The target, a bacterial DUF4259 domain-containing protein: MGTWSTDPFGNDTAVDWIYALVEANDLSFIAETLQNVIDIGSDYLEVPEADEAIAAADTIARLKGNFYVKNSYTESLDQWVQNHKLTPPQALVDLAILAMNRILTEPSELLELWQDSEDFDDWAREIQDLKDRLR

The starting binder, a nanobody: QVQLVESGGGSVQAGGSLRLSCAASGYTYSISSMAWFRQAPGKGDERVAVIFLLVGFTNYADSVKGRFTISQDNAKNTVYLQMNSLKPEDTALYYCASKLKGNRGRTMDNWGQGTQVTVSS

Modelled complex:
Amino acid sequence: MGTWSTDPFGNDTAVDWIYALVEANDLSFIAETLQNVIDIGSDYLEVPEADEAIAAADTIARLKGNFYVKNSYTESLDQWVQNHKLTPPQALVDLAILAMNRILTEPSELLELWQDSEDFDDWAREIQDLKDRLR
Amino acid sequence: QVQLVESGGGSVQAGGSLRLSCAASGYTYSISSMAWFRQAPGKGDERVAVIFLLVGFTNYADSVKGRFTISQDNAKNTVYLQMNSLKPEDTALYYCASKLKGNRGRTMDNWGQGTQVTVSS
């Protein structure tokens, strides 16, 4: 797993997700990504679904103008956001928050992996910041 | 299993309106989203509208934005497609589909048989 930071786009899965979003060019793709996490229900939530949902939630925050960081990894996403000048519907924001809460709730593989690392507090803070940026 | 039954199709002149219904039965609690698709003669399938049932998020194809509205009645396990300002180009077989919880792909799990909409000029 290619992970180099705690930020929403600090991993290969999230960066690959940007490519898929740009190809789909569709807000329903963002909604589908978030829904995949919710649909797990009480089952074990695996890392790929969680990483993609964090990327999707951060994209919604960027559409609202509430971005965390812009860098070379987010260049194509930031261009896509610039070209889609619209306010995300509240229903989409609500779905993102539900997905973030699910990621922070056991059983969650991503949560377990970060809990075992020295960077857990930083990661957890960034997820809470993301939730704040969605509101 | 989930079964989907469409109704409300028919013939209408351009500028008219129709309301399609899709009634779901069976294991309806397993449905995460529902969509309307259409297939015009000689064309592939087009998803015209989708609704994510939990939060009510909706999205539309560019070709129908502002004219079509998807909605849900959870008490009746039914989704609707209100089609206004109909054009001859909207002539197609309209069918609903459902995506079940746990389906991570973009493909739908269940399909209705369809209801024909014909818009004459």

The site was largely helical, combining the target's nonpolar Leu27, Ala31, Pro89, Leu92 and Leu95 with polar Gln35 and acids such as Asp26, Glu32, Asp39 and Glu49. All structures and binding effects here were computed, and experiments might show otherwise. Each step mutated the working design, the best nanobody up to that point. Numbering is sequential along each chain and follows no antibody scheme.

The first step put glutamate in place of Phe57, which lay against target Leu27, Ala31, Pro89 and Leu92, and isoleucine in place of Leu100, which grazed target Asp39. The variant scored far below the starting design and could not be placed reliably. A charge on that nonpolar patch was a likely cause.

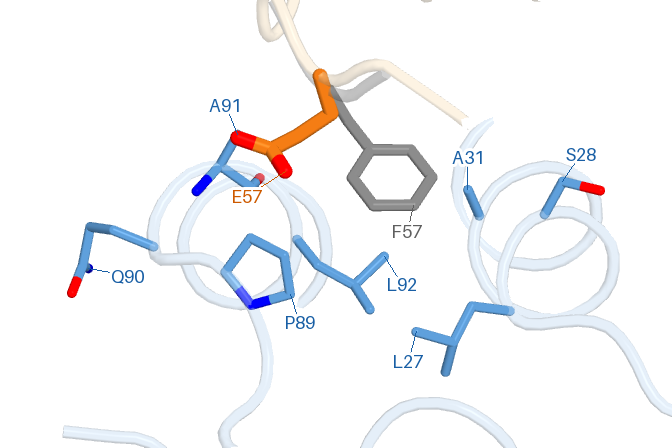
Glutamate (orange) in place of Phe57 (gray), overlaid on the earlier pose, with target residues including Leu27, Ala31 and Leu92 in blue. These views use one predicted model apiece and draw its polar contacts as dashes; some don't hold up in repeat predictions, and the text doesn't count them.

Next came tyrosine in place of Val55, which touched target Ala91 and Leu95, and tyrosine in place of Arg104, which paired with target Glu49. These mutations were predicted to destabilize the complex severely. No dependable pose emerged, perhaps because of crowding at 55 or the lost charge at 104.

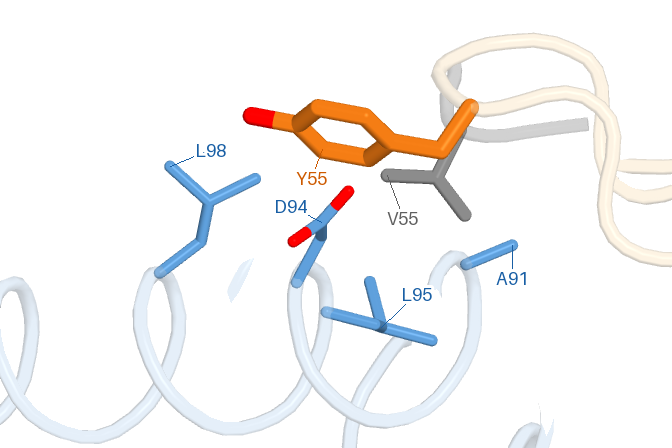
Tyrosine in place of Val55, overlaid on the earlier pose near target Ala91 and Leu95.

Step three placed proline in place of Gly56, which brushed target Ala91, and isoleucine in place of Phe57 on the nonpolar patch. The modelled interface deteriorated sharply, leaving the pose uncertain. Proline may have distorted the CDR2 loop, or isoleucine may have substituted poorly for a flat ring.

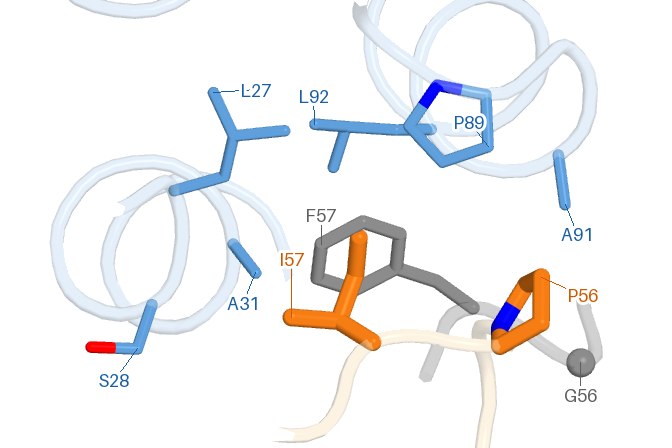
Proline in place of Gly56 and isoleucine in place of Phe57, near target Leu27, Ala31 and Ala91.

Step four introduced leucine in place of Phe52, which rested on target Ala31, Glu32 and Gln35, and alanine in place of Val55, beside target Ala91 and Leu95. The pair was predicted to stabilize the complex and entered the working design. Leu52 kept the old contacts, Ala55 still touched Leu95, and binder Ser32, Leu54 and Ala55 gained backbone hydrogen bonds to Gln35. Smaller side chains probably let the loop settle against the helix, outweighing the loss of Ser32's bond to target Asp39 and some of Phe57's packing.

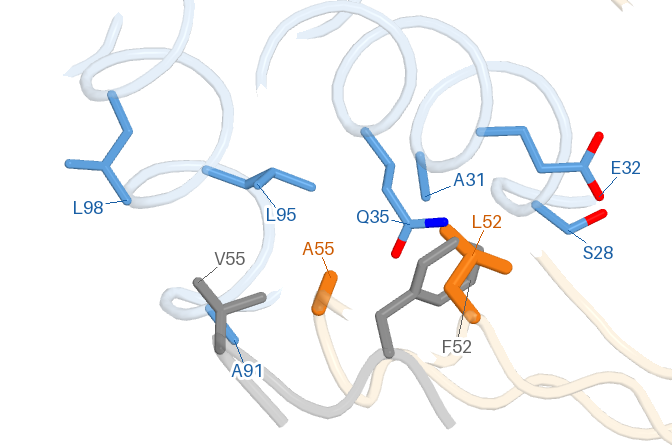
Leucine in place of Phe52 and alanine in place of Val55, near target Ala31, Gln35 and Leu95.

In CDR3, step five tried lysine in place of Arg104, now against target Pro48, Glu49 and Glu52, and glycine in place of Arg106, which covered target Ala20, Glu23, Ala24 and Phe29. The result scored far below the working design. Lys104 formed salt bridges with Glu49 and Glu52, whereas Gly106 held no lasting contact, making the loss of Arg106 the likelier cause.

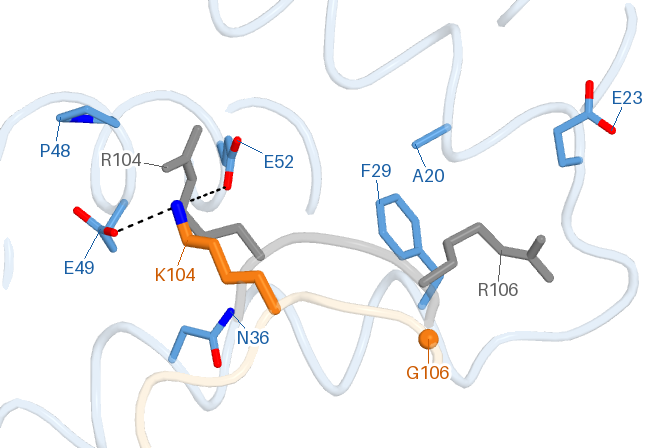
Lysine in place of Arg104 and glycine in place of Arg106, near target Glu23, Phe29, Glu49 and Glu52.

Step six combined phenylalanine in place of Leu54 and threonine in place of Ala55, both backbone partners of target Gln35, with tyrosine in place of Arg104 and glycine in place of Arg106, both neighbors of target glutamates. The modelled interface deteriorated greatly. Without a trustworthy pose the cause remained unclear, although removing both arginines plausibly weakened the predicted attraction to this acidic surface.

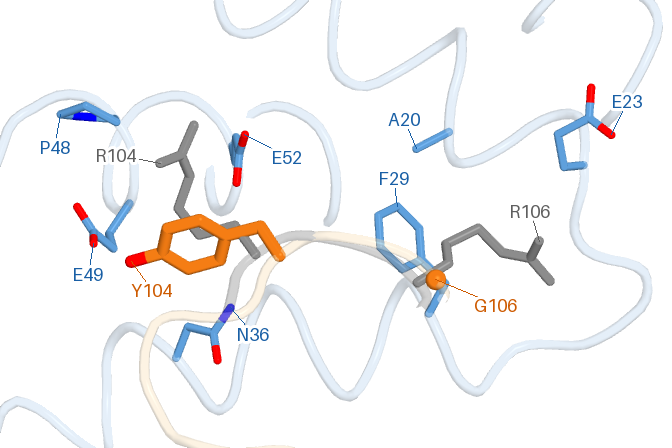
Tyrosine in place of Arg104 and glycine in place of Arg106, overlaid on the earlier pose near target Phe29, Glu49 and Glu52.

Step seven put phenylalanine in place of Val50 and serine in place of Gly105, both of which skimmed target Glu32. It added threonine in place of Leu54, which touched target Gln35, Ile38 and Asp39, and tyrosine in place of Phe57, then on target Leu27, Ser28 and Ala31. The modelled interface improved, and all four were kept. Phe50 packed against Ser28 and Glu32, and Tyr57 also reached target Pro89, while Thr54 and Ser105 made little contact. Backbone bonds to Gln35 were lost, but binder Ser32 bonded to Asp39 and binder Asn103 to target Asn36. Fuller aromatic packing may explain the gain, though no mutation was tested alone.

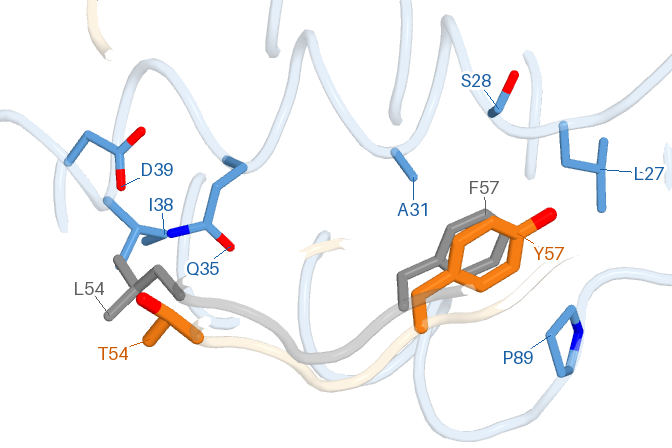
Tyrosine in place of Phe57 and threonine in place of Leu54, near target Leu27, Gln35 and Pro89.

Step eight brought asparagine in place of Ser30 and arginine in place of Leu53, neither of which steadily touched the target. The variant scored above the working design and replaced it. The new residues made no lasting contact either, though binder Thr54 gained a hydrogen bond to target Gln35. The contacts explained little; a loop adjustment or the added positive charge may have helped.

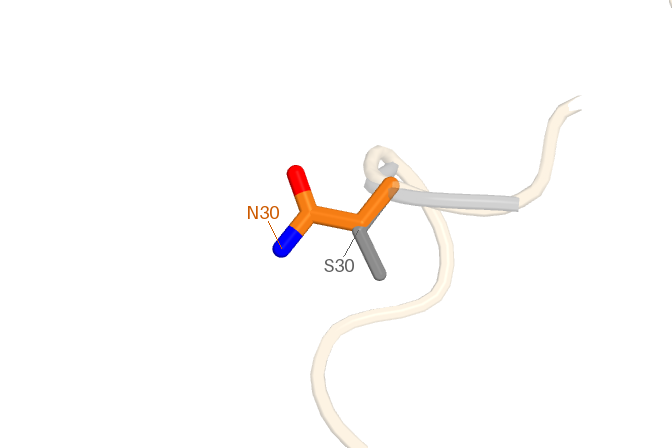
Asparagine in place of Ser30, with no target residue close enough to draw.

Step nine tested lysine in place of Tyr57, which covered the nonpolar patch and bonded to the backbone of target Ser28, and isoleucine in place of Asn103, the backbone partner of target Asn36. Together they were predicted to destabilize the complex greatly, and the pose became unreliable. Like the earlier nonaromatic replacements at 57, lysine probably could not supply the ring's broad packing surface.

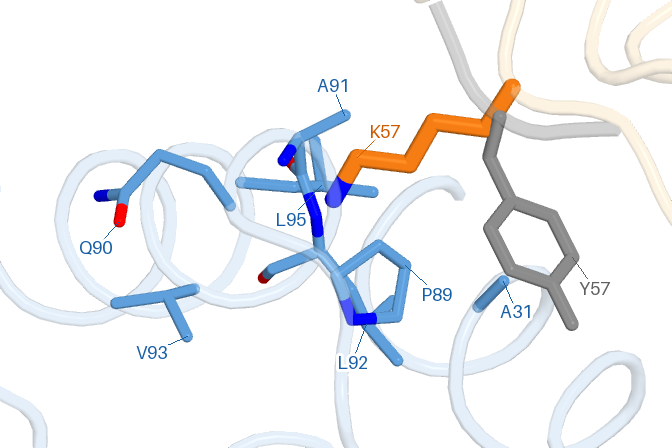
Lysine in place of Tyr57, overlaid on the earlier pose near target Ala31, Pro89 and Leu92.

Step ten used asparagine in place of Leu52, which lay on target Ala31, Glu32 and Gln35, and valine in place of Ala55, next to target Leu95. This design scored far below the working one. Val55 still touched Leu95, but Asn52 exchanged its packing for a hydrogen bond to Gln35, apparently a poor trade. Binder Ser32 also lost its bond to target Asp39.

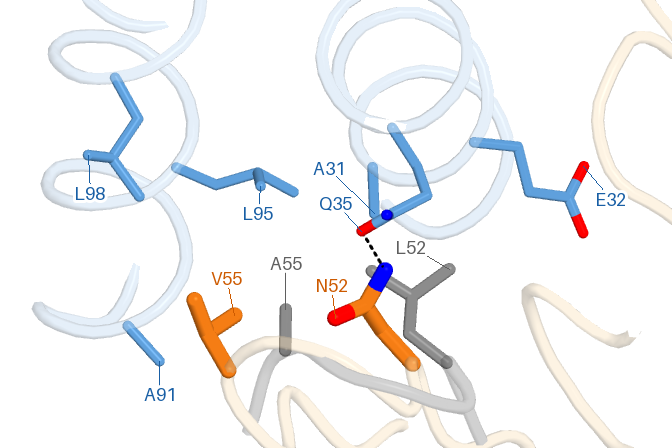
Asparagine in place of Leu52 and valine in place of Ala55, near target Ala31, Gln35 and Leu95.

Serine in place of Leu52, on that same target helix, came next, with aspartate in place of Asn59, which touched target Asp26. The modelled interface deteriorated. Ser52 scarcely reached target Gln35, and Asp59 set a negative charge beside Asp26. Lost packing and repulsion probably outweighed new backbone bonds to Gln35.

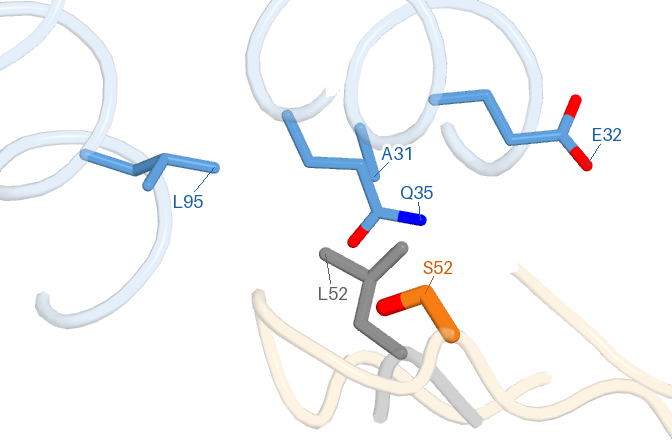
Serine in place of Leu52, near target Ala31, Glu32 and Gln35.

Step twelve paired isoleucine in place of Gly56, at the edge of target Ala91, with tyrosine in place of Arg106, which touched target Ala20 and Phe29 and formed a salt bridge with target Glu23. The variant scored below the working design. Ile56 reached target Leu95 as binder Ala55 left it, and Tyr106 lay against target Glu23, Ala24 and Phe29. That packing seemingly could not repay the lost salt bridge and the lost hydrogen bonds to target Asn36 and Asp39.

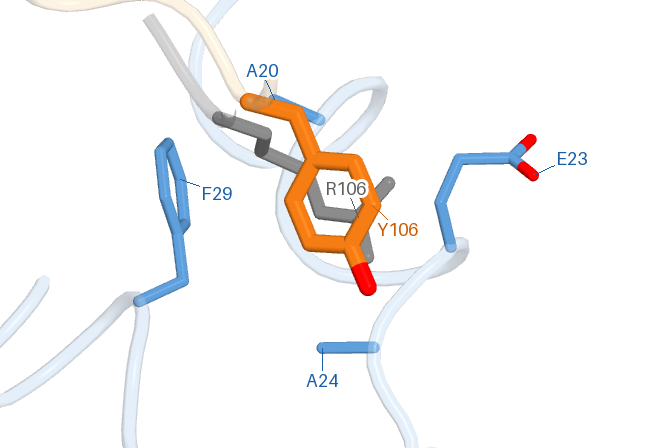
Tyrosine in place of Arg106, near target Ala20, Glu23, Ala24 and Phe29.

Step thirteen put proline in place of Phe50, which rested on target Ser28 and Glu32, and methionine in place of Leu52, on target Ala31, Glu32 and Gln35. The mutations were predicted to destabilize the complex strongly. Met52 preserved leucine's contacts, but Pro50 only grazed Ser28, suggesting that the missing ring or a strained backbone was costly.

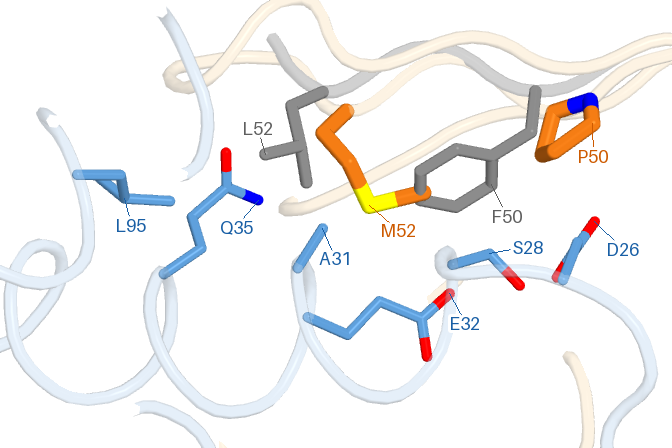
Proline in place of Phe50 and methionine in place of Leu52, near target Ser28, Glu32 and Gln35.

At the same contacts, step fourteen tried tyrosine in place of Phe50 and valine in place of Leu52. The modelled interface deteriorated steeply. Tyr50 kept its packing and added a hydrogen bond to target Glu32, while Val52 lost touch with Glu32 and binder Ser32 released target Asp39. Valine may have been too short, or the new hydroxyl costly to bury.

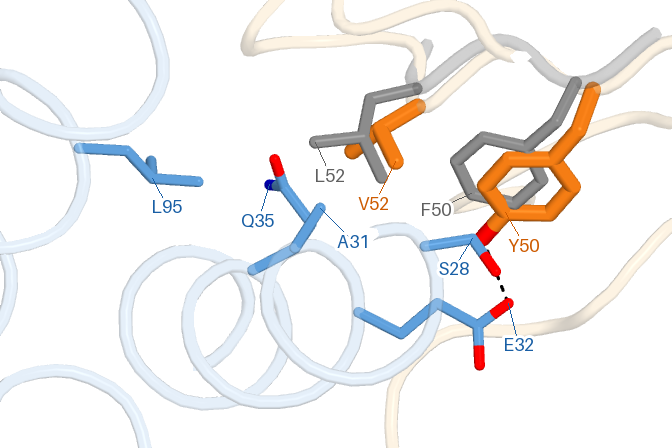
Tyrosine in place of Phe50 and valine in place of Leu52, near target Ser28, Ala31 and Glu32.

Step fifteen introduced glutamate in place of Ser33 and aspartate in place of Ser105, both in light contact with target Glu32. The variant scored far below the working design. Glu33 sat close to Glu32, Asp105 made no stable contact, and binder Phe50 and Leu52 lost their packing on Glu32. Repulsion between like charges was the likely reason.

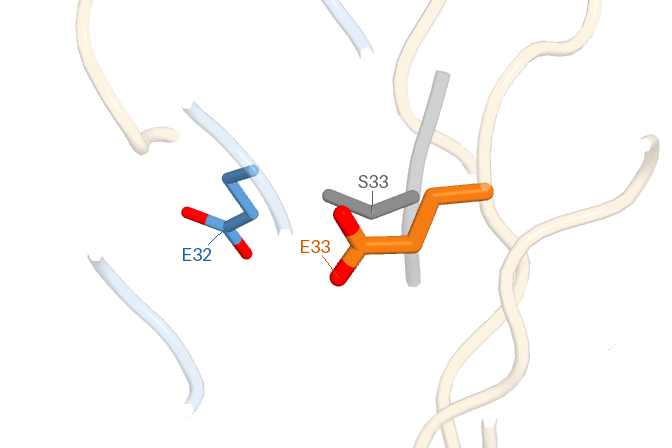
Glutamate in place of Ser33, near target Glu32.

The best design overall came from step eight and scored far above the start. It carried Asn30, Phe50, Leu52, Arg53, Thr54, Ala55, Tyr57 and Ser105.

Its sequence: QVQLVESGGGSVQAGGSLRLSCAASGYTYNISSMAWFRQAPGKGDERVAFILRTAGYTNYADSVKGRFTISQDNAKNTVYLQMNSLKPEDTALYYCASKLKGNRSRTMDNWGQGTQVTVSS

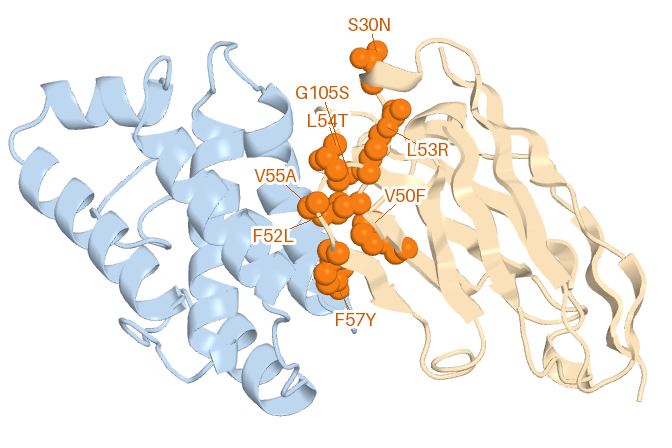
The final complex, with the target pale blue, the binder pale orange and side chains that differ from the start as orange spheres.

The predictions favored a closely fitted CDR2: Phe50 against target Ser28 and Glu32, Leu52 along target Ala31, Glu32 and Gln35, a small Ala55 beside target Leu95, and an aromatic ring at 57 over the nonpolar patch. Around this core they favored hydrogen bonds from binder Ser32, Thr54 and Asn103 to target Asp39, Gln35 and Asn36, and salt bridges from binder Arg47, Lys99, Arg104 and Arg106 to target Asp26, Glu32, Glu52 and Glu23, respectively. Because mutations always came in groups, each preference remained an inference. The changes to avoid were removing the ring at 50 or 57, putting a shorter or polar residue at 52, giving up the CDR3 arginines, and adding acids beside target Asp26 or Glu32.